User: A tryptophan on a strand stands out in the otherwise largely helical site on this target, a PD-(D/E)XK nuclease domain-containing protein from Bacillota.

Target: MSPGGKGTKTGAFWEQVIKPVLEIHYSGLFQTHVPVGNQLFGATYYADFVVQDDTGGIIVSAKWQQVRGTAEQKLLYEIASLISIIRNSDKYRKAYVVLGGTGFSRGARSFLLHNKHLEVLADGYLVEVISLEDFLARANRGEL

Starting minibinder: DHELRREIRRLYRLARRSGRIEEAIRVLFRALEPKVDQLMEAARRRRRRRRRRHRDDDDDEEEIRRLEEQIRMLVRAIIYLNQQQ

The predicted pose of the binder on its target:
Amino acid sequence: MSPGGKGTKTGAFWEQVIKPVLEIHYSGLFQTHVPVGNQLFGATYYADFVVQDDTGGIIVSAKWQQVRGTAEQKLLYEIASLISIIRNSDKYRKAYVVLGGTGFSRGARSFLLHNKHLEVLADGYLVEVISLEDFLARANRGEL
Amino acid sequence: DHELRREIRRLYRLARRSGRIEEAIRVLFRALEPKVDQLMEAARRRRRRRRRRHRDDDDDEEEIRRLEEQIRMLVRAIIYLNQQQ
Repeated sequence: MSPGGKGTKTGAFWEQVIKPVLEIHYSGLFQTHVPVGNQLFGATYYADFVVQDDTGGIIVSAKWQQVRGTAEQKLLYEIASLISIIRNSDKYRKAYVVLGGTGFSRGARSFLLHNKHLEVLADGYLVEVISLEDFLARANRGEL
Repeated sequence: DHELRREIRRLYRLARRSGRIEEAIRVLFRALEPKVDQLMEAARRRRRRRRRRHRDDDDDEEEIRRLEEQIRMLVRAIIYLNQQQ
């Protein structure tokens, strides 16, 4: 049988960095490794976290890039998939894409953190790209 | 790990005395980032060795546990300083 659950045990960034903050400020209000819908090309999207509030679920996707490569190119596809998932469901009101690591190129980091997908993707406001530092600060205030 | 704990306590004292809490948080994030990189790489090495069915190598497991502990300490320090703002 193939080893490995869905990869959550090897996801050091979300498990060791993001999850502890949610356990303090959103205890009992979040789930991990949640199938939230389908990506644009049909594959199931598993969210790292879904945080519940009184108006709907908040999808949280943690992205850590160690080495420059094609991962940053895939983030626009992921953002578009999240927009589609939110638009096609009554369960979720927004998504955060949380960026960590030093492997993003300067151009990609600038594009993503300035949320320039808003300029090229319809309904882009449904997805917020945010730095790890800013995400943790917002979560600590209970303001996700 | 005693050294990391000591450094964190030093940052707490400096942040309290100077009022420069955001600077201390930035220092903690700069310390955190390479440890997350190292942990992810160590986890990849462990998966490769398990697939090859080599004899157990406790060095991988000990490295991972050490990195997880260090990351946990740094994250808790960041949370604490954010609450002081």

How do the two meet?

Expert: Binder helix 2 lies against that tryptophan, Trp64, while helix 3 runs along target Gln16, Val17, Val21 and Ile24. All structures and binding effects here are computed predictions, not measurements. Each design is compared with the parent sequence, the best so far.

User: Binder Phe29, in helix 2, rests on target Leu132, Glu133 and Leu136; binder Glu69, in helix 3, has no steady contact. Is the interaction likely to be reinforced by Phe29Met with Glu69Ala?

Expert: No, it is predicted to stay much as is, so neither edit is kept. Methionine retains only target Leu132, but may supply enough nonpolar surface.

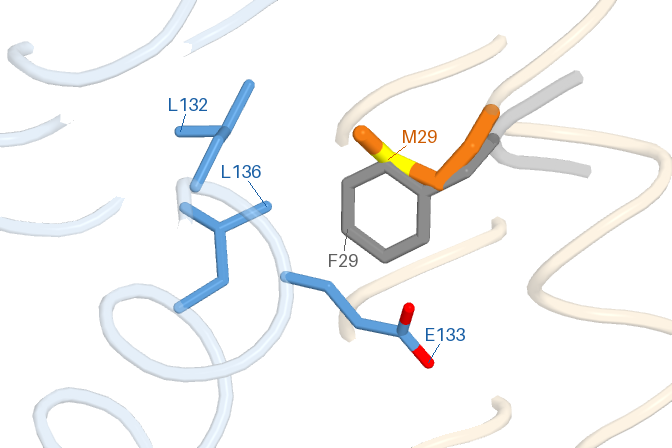
Phe29Met beside target Leu132, Glu133 and Leu136, with the old side chain gray, the new one orange and target residues blue. These views use one predicted model apiece and draw its polar contacts as dashes; a bond that most other predictions lack is treated as absent in the text.

User: Binder Ile71, in helix 3, leans on target Gln16. Could Ile71Val with Phe29Gln give a tighter hold?

Expert: No, a looser hold is predicted, with no reliable placement of the binder. A polar amide may suit the target's leucines poorly, though the shorter valine could also contribute.

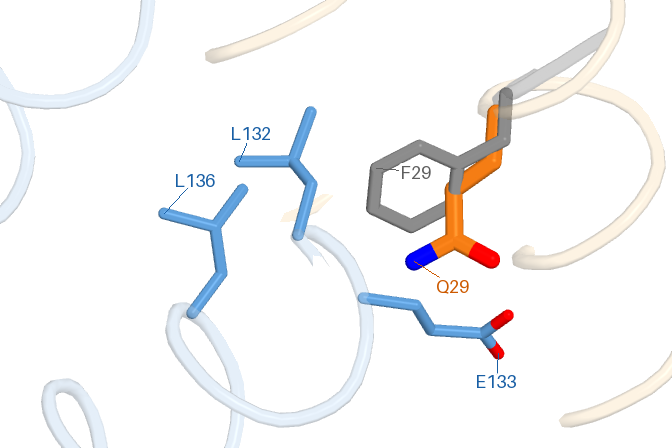
Phe29Gln, laid onto the parent's pose, with target Leu132, Glu133 and Leu136.

User: In binder helix 2, Ile25 grazes target Glu133, and Val36 meets target Phe13 and Trp64. Say what Ile25Lys with Val36Leu does to the interaction.

Expert: Nothing notable; the modelled interaction holds, and the parent sequence stays. Lysine finds no steady partner, while leucine adds target Val17 without evident net benefit.

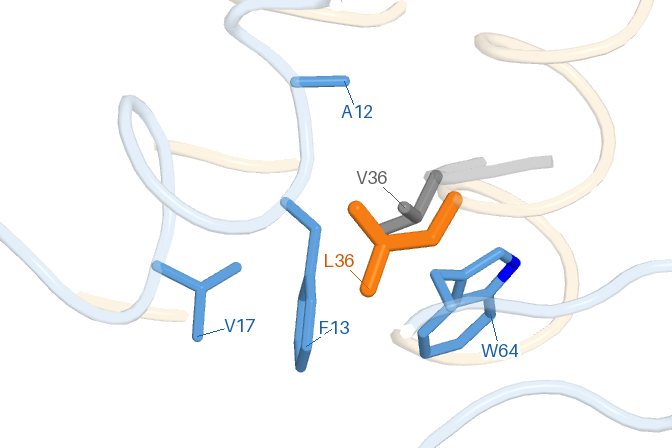
Val36Leu with target Ala12, Phe13, Val17 and Trp64.

User: Binder Asp37, in helix 2, hydrogen-bonds to target Trp64 and Gln66; binder Ile79, in helix 3, touches target Val21 and Ile24. Should I expect Asp37Gly with Ile79Tyr to leave binding intact, or change it?

Expert: Expect a change for the worse, with no dependable bound arrangement. Glycine removes a hydrogen-bonding side chain and may weaken the helix, and tyrosine may be too bulky.

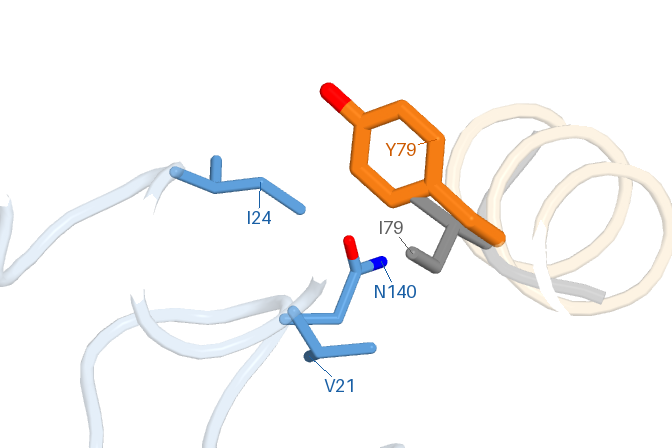
Ile79Tyr with target Val21, Ile24 and Asn140.

User: Binder Arg72, in helix 3, only brushes target Gln16. Would the Arg72Phe variant outcompete the parent sequence?

Expert: No, it is predicted to lose, and its placement is uncertain. A rigid, nonpolar ring may be a poor neighbor for that glutamine.

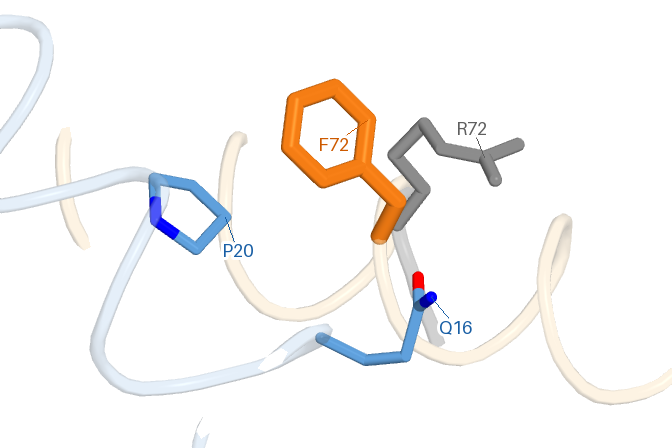
Arg72Phe, laid onto the parent's pose, with target Gln16 and Pro20.

User: Binder Leu32, in helix 2, lacks steady contact, whereas Ile71 meets target Gln16. Is the interaction likely to be reinforced by Leu32His with Ile71Arg?

Expert: No, predictions suggest it is undermined, and no clear pose emerges. Both edits replace nonpolar side chains with polar ones, possibly disturbing the interface or the binder's own packing.

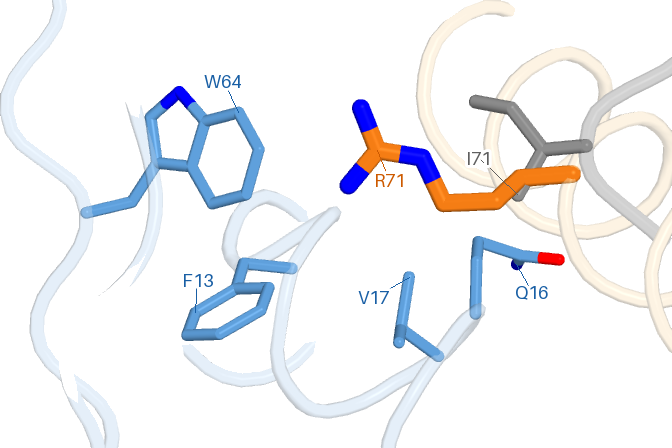
Ile71Arg, laid onto the parent's pose, with target Phe13, Gln16, Val17 and Trp64.

User: Neither Arg76 nor Gln83, in binder helix 3, steadily touches the target. Could Arg76Tyr with Gln83Asn give a tighter hold?

Expert: Yes, a tighter hold is predicted, and this design becomes the parent sequence. Tyrosine covers target Pro20 and Ile24, binder Val75 also reaches that proline, and asparagine skims target His25 and Asn140. A ring covering nonpolar surface is a plausible cause, but the two edits are not separated.

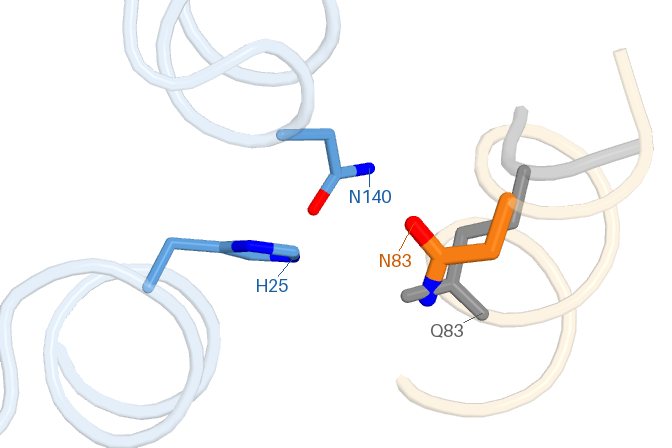
Gln83Asn with target His25 and Asn140.

User: Binder Ile79 now touches target Pro20, Val21 and Ile24. Say what Ile79Leu does to the interaction.

Expert: It greatly tightens the predicted interaction and is carried forward. Leucine sits against target Val21 and Asn140, with a backbone hydrogen bond to the latter. Binder Arg72 also settles onto target Gln16 and forms a salt bridge with target Glu23. Leucine branches farther from the backbone than isoleucine, which may let the whole helix seat better.

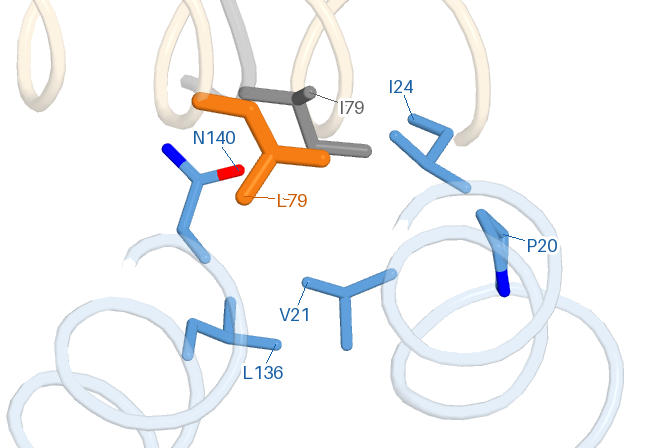
Ile79Leu with target Pro20, Val21, Ile24, Leu136 and Asn140.

User: In binder helix 3, Glu68 lies against target Gln16, and Asn83 now hydrogen-bonds to target Asn140. Should I expect Glu68Phe with Asn83Ser to leave binding intact, or change it?

Expert: Expect it intact; neither edit is kept. Phenylalanine still meets target Gln16, binder Arg72 loses its packing there, and serine only grazes target Asn140. The hydrogen bond from binder position 83 seems dispensable.

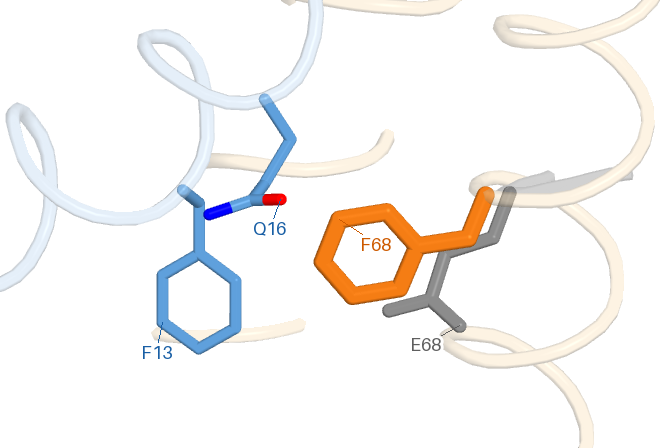
Glu68Phe with target Phe13 and Gln16.

User: Binder Arg72 touches target Gln16 and Pro20 and pairs with target Glu23. Would the Arg72Ala variant outcompete the parent sequence?

Expert: No, it is predicted to lose badly, with no trustworthy pose. Alanine has neither arginine's reach nor its charge, and probably cannot replace those contacts.

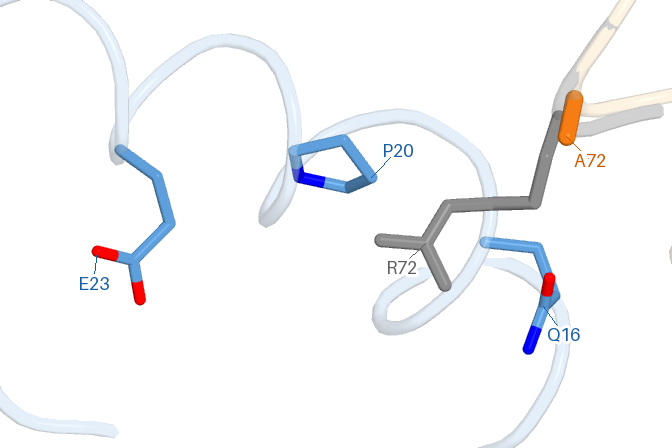
Arg72Ala with target Gln16, Pro20 and Glu23.

User: Binder Met40, in helix 2, rests on target Trp64. Is the interaction likely to be reinforced by Met40Trp with Arg72Ser?

Expert: No, it is severely undermined in the prediction, and the pose is unresolved. Losing the arginine could be explanation enough, so the new tryptophan cannot be judged separately.

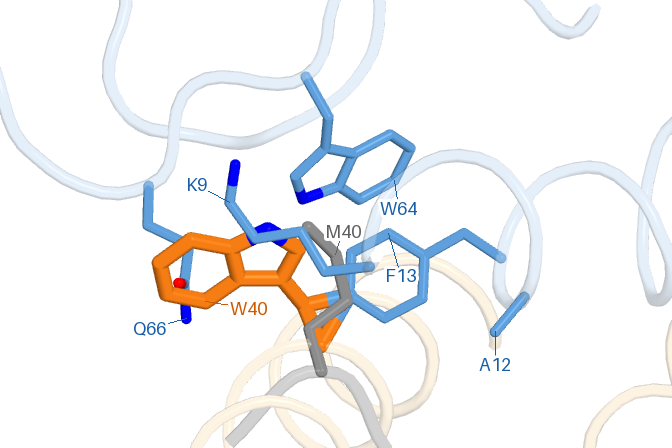
Met40Trp with target Lys9, Ala12, Phe13, Trp64 and Gln66.

User: Binder Phe29 still covers target Leu132, Glu133 and Leu136, and binder Glu68 meets target Gln16. Could Phe29Asn with Glu68Ser give a tighter hold?

Expert: No, a far looser hold is predicted, without a settled placement. Asparagine is probably too small and polar for the leucine patch, and serine may give up packing too.

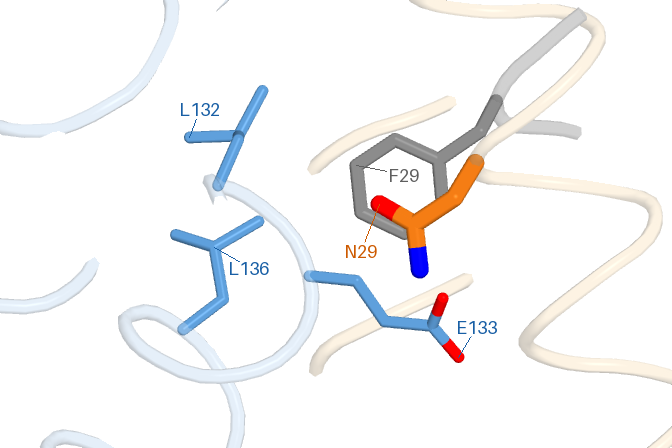
Phe29Asn with target Leu132, Glu133 and Leu136.

User: Near that phenylalanine, binder Leu32 now brushes target Val17 and Leu132. Say what Phe29Leu with Leu32Ile does to the interaction.

Expert: It sharply loosens the modelled interaction. Binder Leu29 keeps only target Glu133, isoleucine grazes target Val17, and binder Arg72 loses its packing against target Gln16. Both edits stay nonpolar, so shape apparently matters at one or both positions.

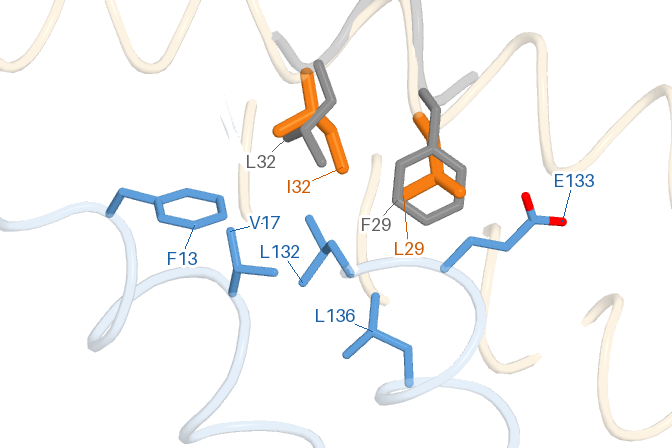
Phe29Leu and Leu32Ile with target Phe13, Val17, Leu132, Glu133 and Leu136.

User: Binder Met40 touches target Trp64, and binder Asn82, in helix 3, touches target Ala137. Should I expect Met40Ile with Asn82Gln to leave binding intact, or change it?

Expert: Expect a change for the better; both edits enter the parent sequence. Both contacts persist, and glutamine gains a hydrogen bond to target Asn140 as binder Asn83 loses its own. Glutamine's extra reach, isoleucine's fit on the tryptophan, or both could be responsible.

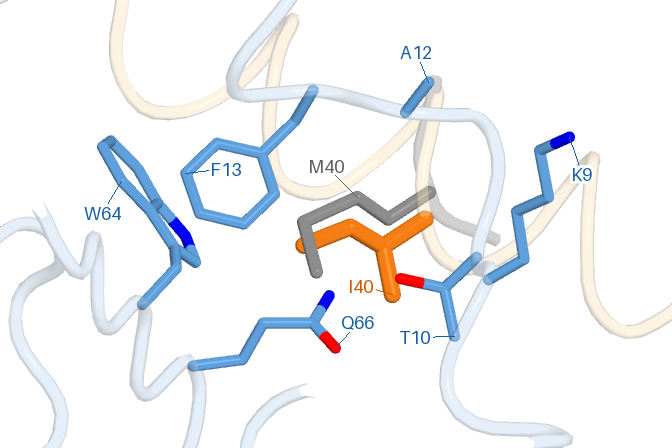
Met40Ile with target Lys9, Thr10, Ala12, Phe13, Trp64 and Gln66.

User: In binder helix 2, Ala43 sits against target Thr10, which binder Arg47 just reaches. Would the Ala43His, Arg47Thr variant outcompete the parent sequence?

Expert: Plausibly not; they look evenly matched in the prediction, so the parent sequence stays. Histidine skims target Ala12, threonine has no steady contact, and binder Leu39 leaves target Phe13. These contacts may contribute little.

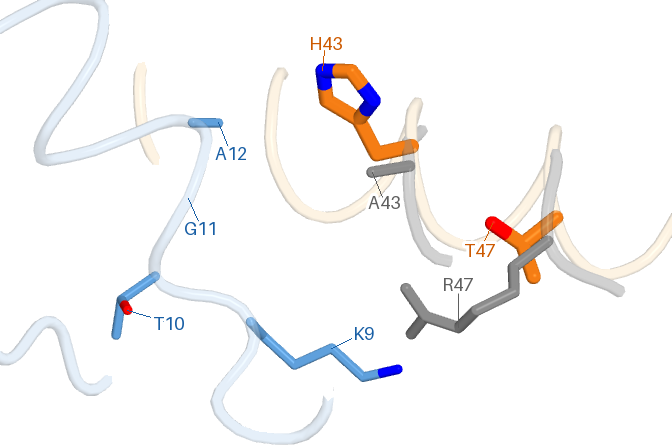
Ala43His and Arg47Thr with target Lys9, Thr10, Gly11 and Ala12.

User: Binder Gln82 touches target Ala137 and hydrogen-bonds to target Asn140. Is the interaction likely to be reinforced by Gln82Thr?

Expert: No, it is predicted to be greatly undermined. Threonine touches both residues but lacks the hydrogen bond. The earlier asparagine lacks it too, suggesting that glutamine's length matters.

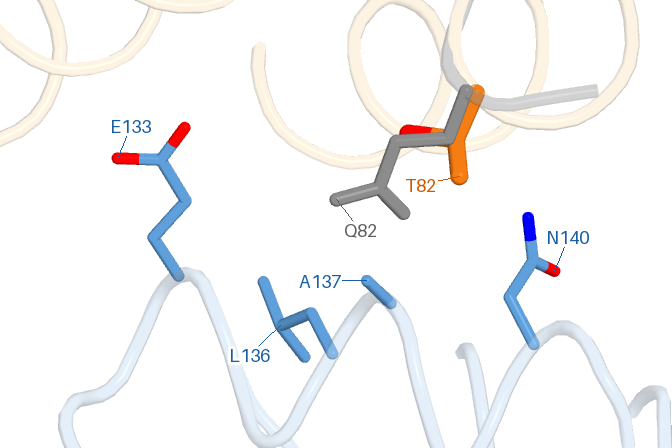
Gln82Thr with target Glu133, Leu136, Ala137 and Asn140.

User: Binder Arg53, in a loop, makes no steady target contact. Could Arg53Gly give a tighter hold?

Expert: No, the computed hold stays similar, and the edit is not kept. Glycine makes no steady contact either, presumably because this position lies away from the interface.

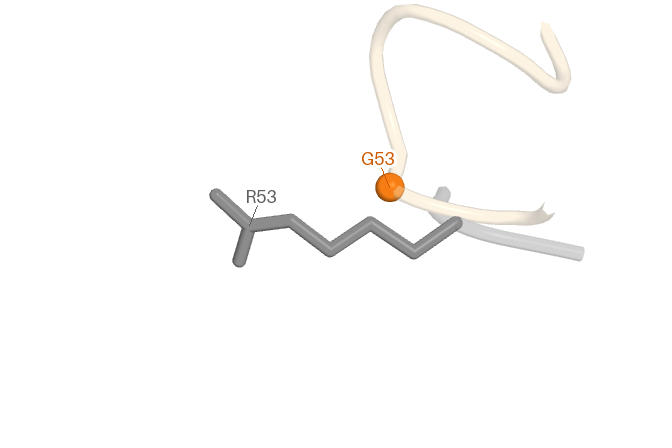
Arg53Gly, with the old binder laid onto the new pose and no target residue near enough to draw.

User: In binder helix 2, Phe29 covers target Leu132, Glu133 and Leu136, and Arg44 grazes target Gln66. Say what Phe29Met with Arg44Ala does to the interaction.

Expert: Nothing notable; the predicted interaction holds, and the parent sequence stands. Methionine keeps target Leu132 and Glu133, while alanine has no steady partner. Binder Ile25 and Leu32 settle against target Glu133 and Val17 respectively, and binder Leu39 leaves target Phe13. The gains may offset the losses.

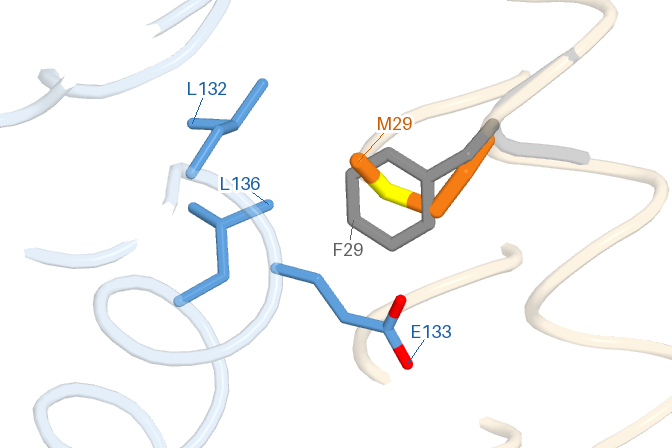
Phe29Met with target Leu132, Glu133 and Leu136.

User: Which design is best overall?

Expert: The one carrying Arg76Tyr, Gln83Asn, Ile79Leu, Met40Ile and Asn82Gln. It is predicted to bind far better than the start, with a confidently modelled interface.

Its sequence: DHELRREIRRLYRLARRSGRIEEAIRVLFRALEPKVDQLIEAARRRRRRRRRRHRDDDDDEEEIRRLEEQIRMLVYAILYLQNQQ

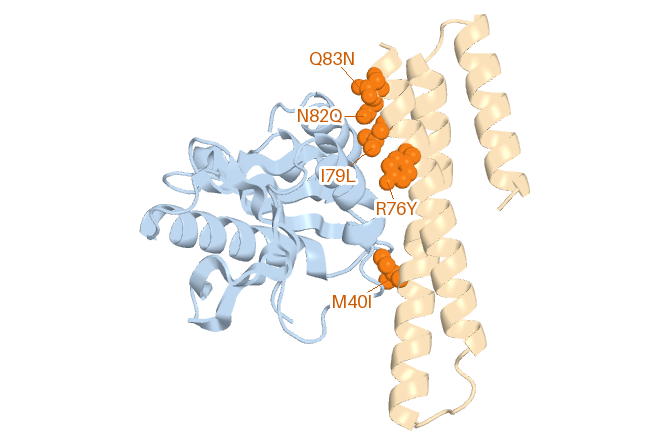
The whole final complex, with the target pale blue, the binder pale orange and side chains that differ from the start as orange spheres.

User: What does this target want from a binder?

Expert: The predictions favor well-shaped nonpolar packing flanked by long polar side chains. On binder helix 2, Phe29 covers target Leu132 and Leu136, with methionine tolerated. Binder Glu33, Val36 and Ile40 surround target Trp64, to which binder Asp37 hydrogen-bonds.

On binder helix 3, they favor Val75, an aromatic Tyr76 and especially leucine over isoleucine at 79, together covering target Val17, Pro20, Val21 and Ile24. Two long polar binder residues matter individually: Gln82, which reaches target Asn140, and Arg72, which in the final model hydrogen-bonds to target Gln16 beside binder Glu68 and Ile71.

The predictions disfavor small or aromatic replacements at binder position 72 and threonine at 82. On the weaker evidence of paired edits, also avoid amides or leucine at 29, glycine at 37, arginine at 71 and tyrosine at 79. Binder positions 43, 44, 47, 53 and 69 appear to tolerate the edits tried.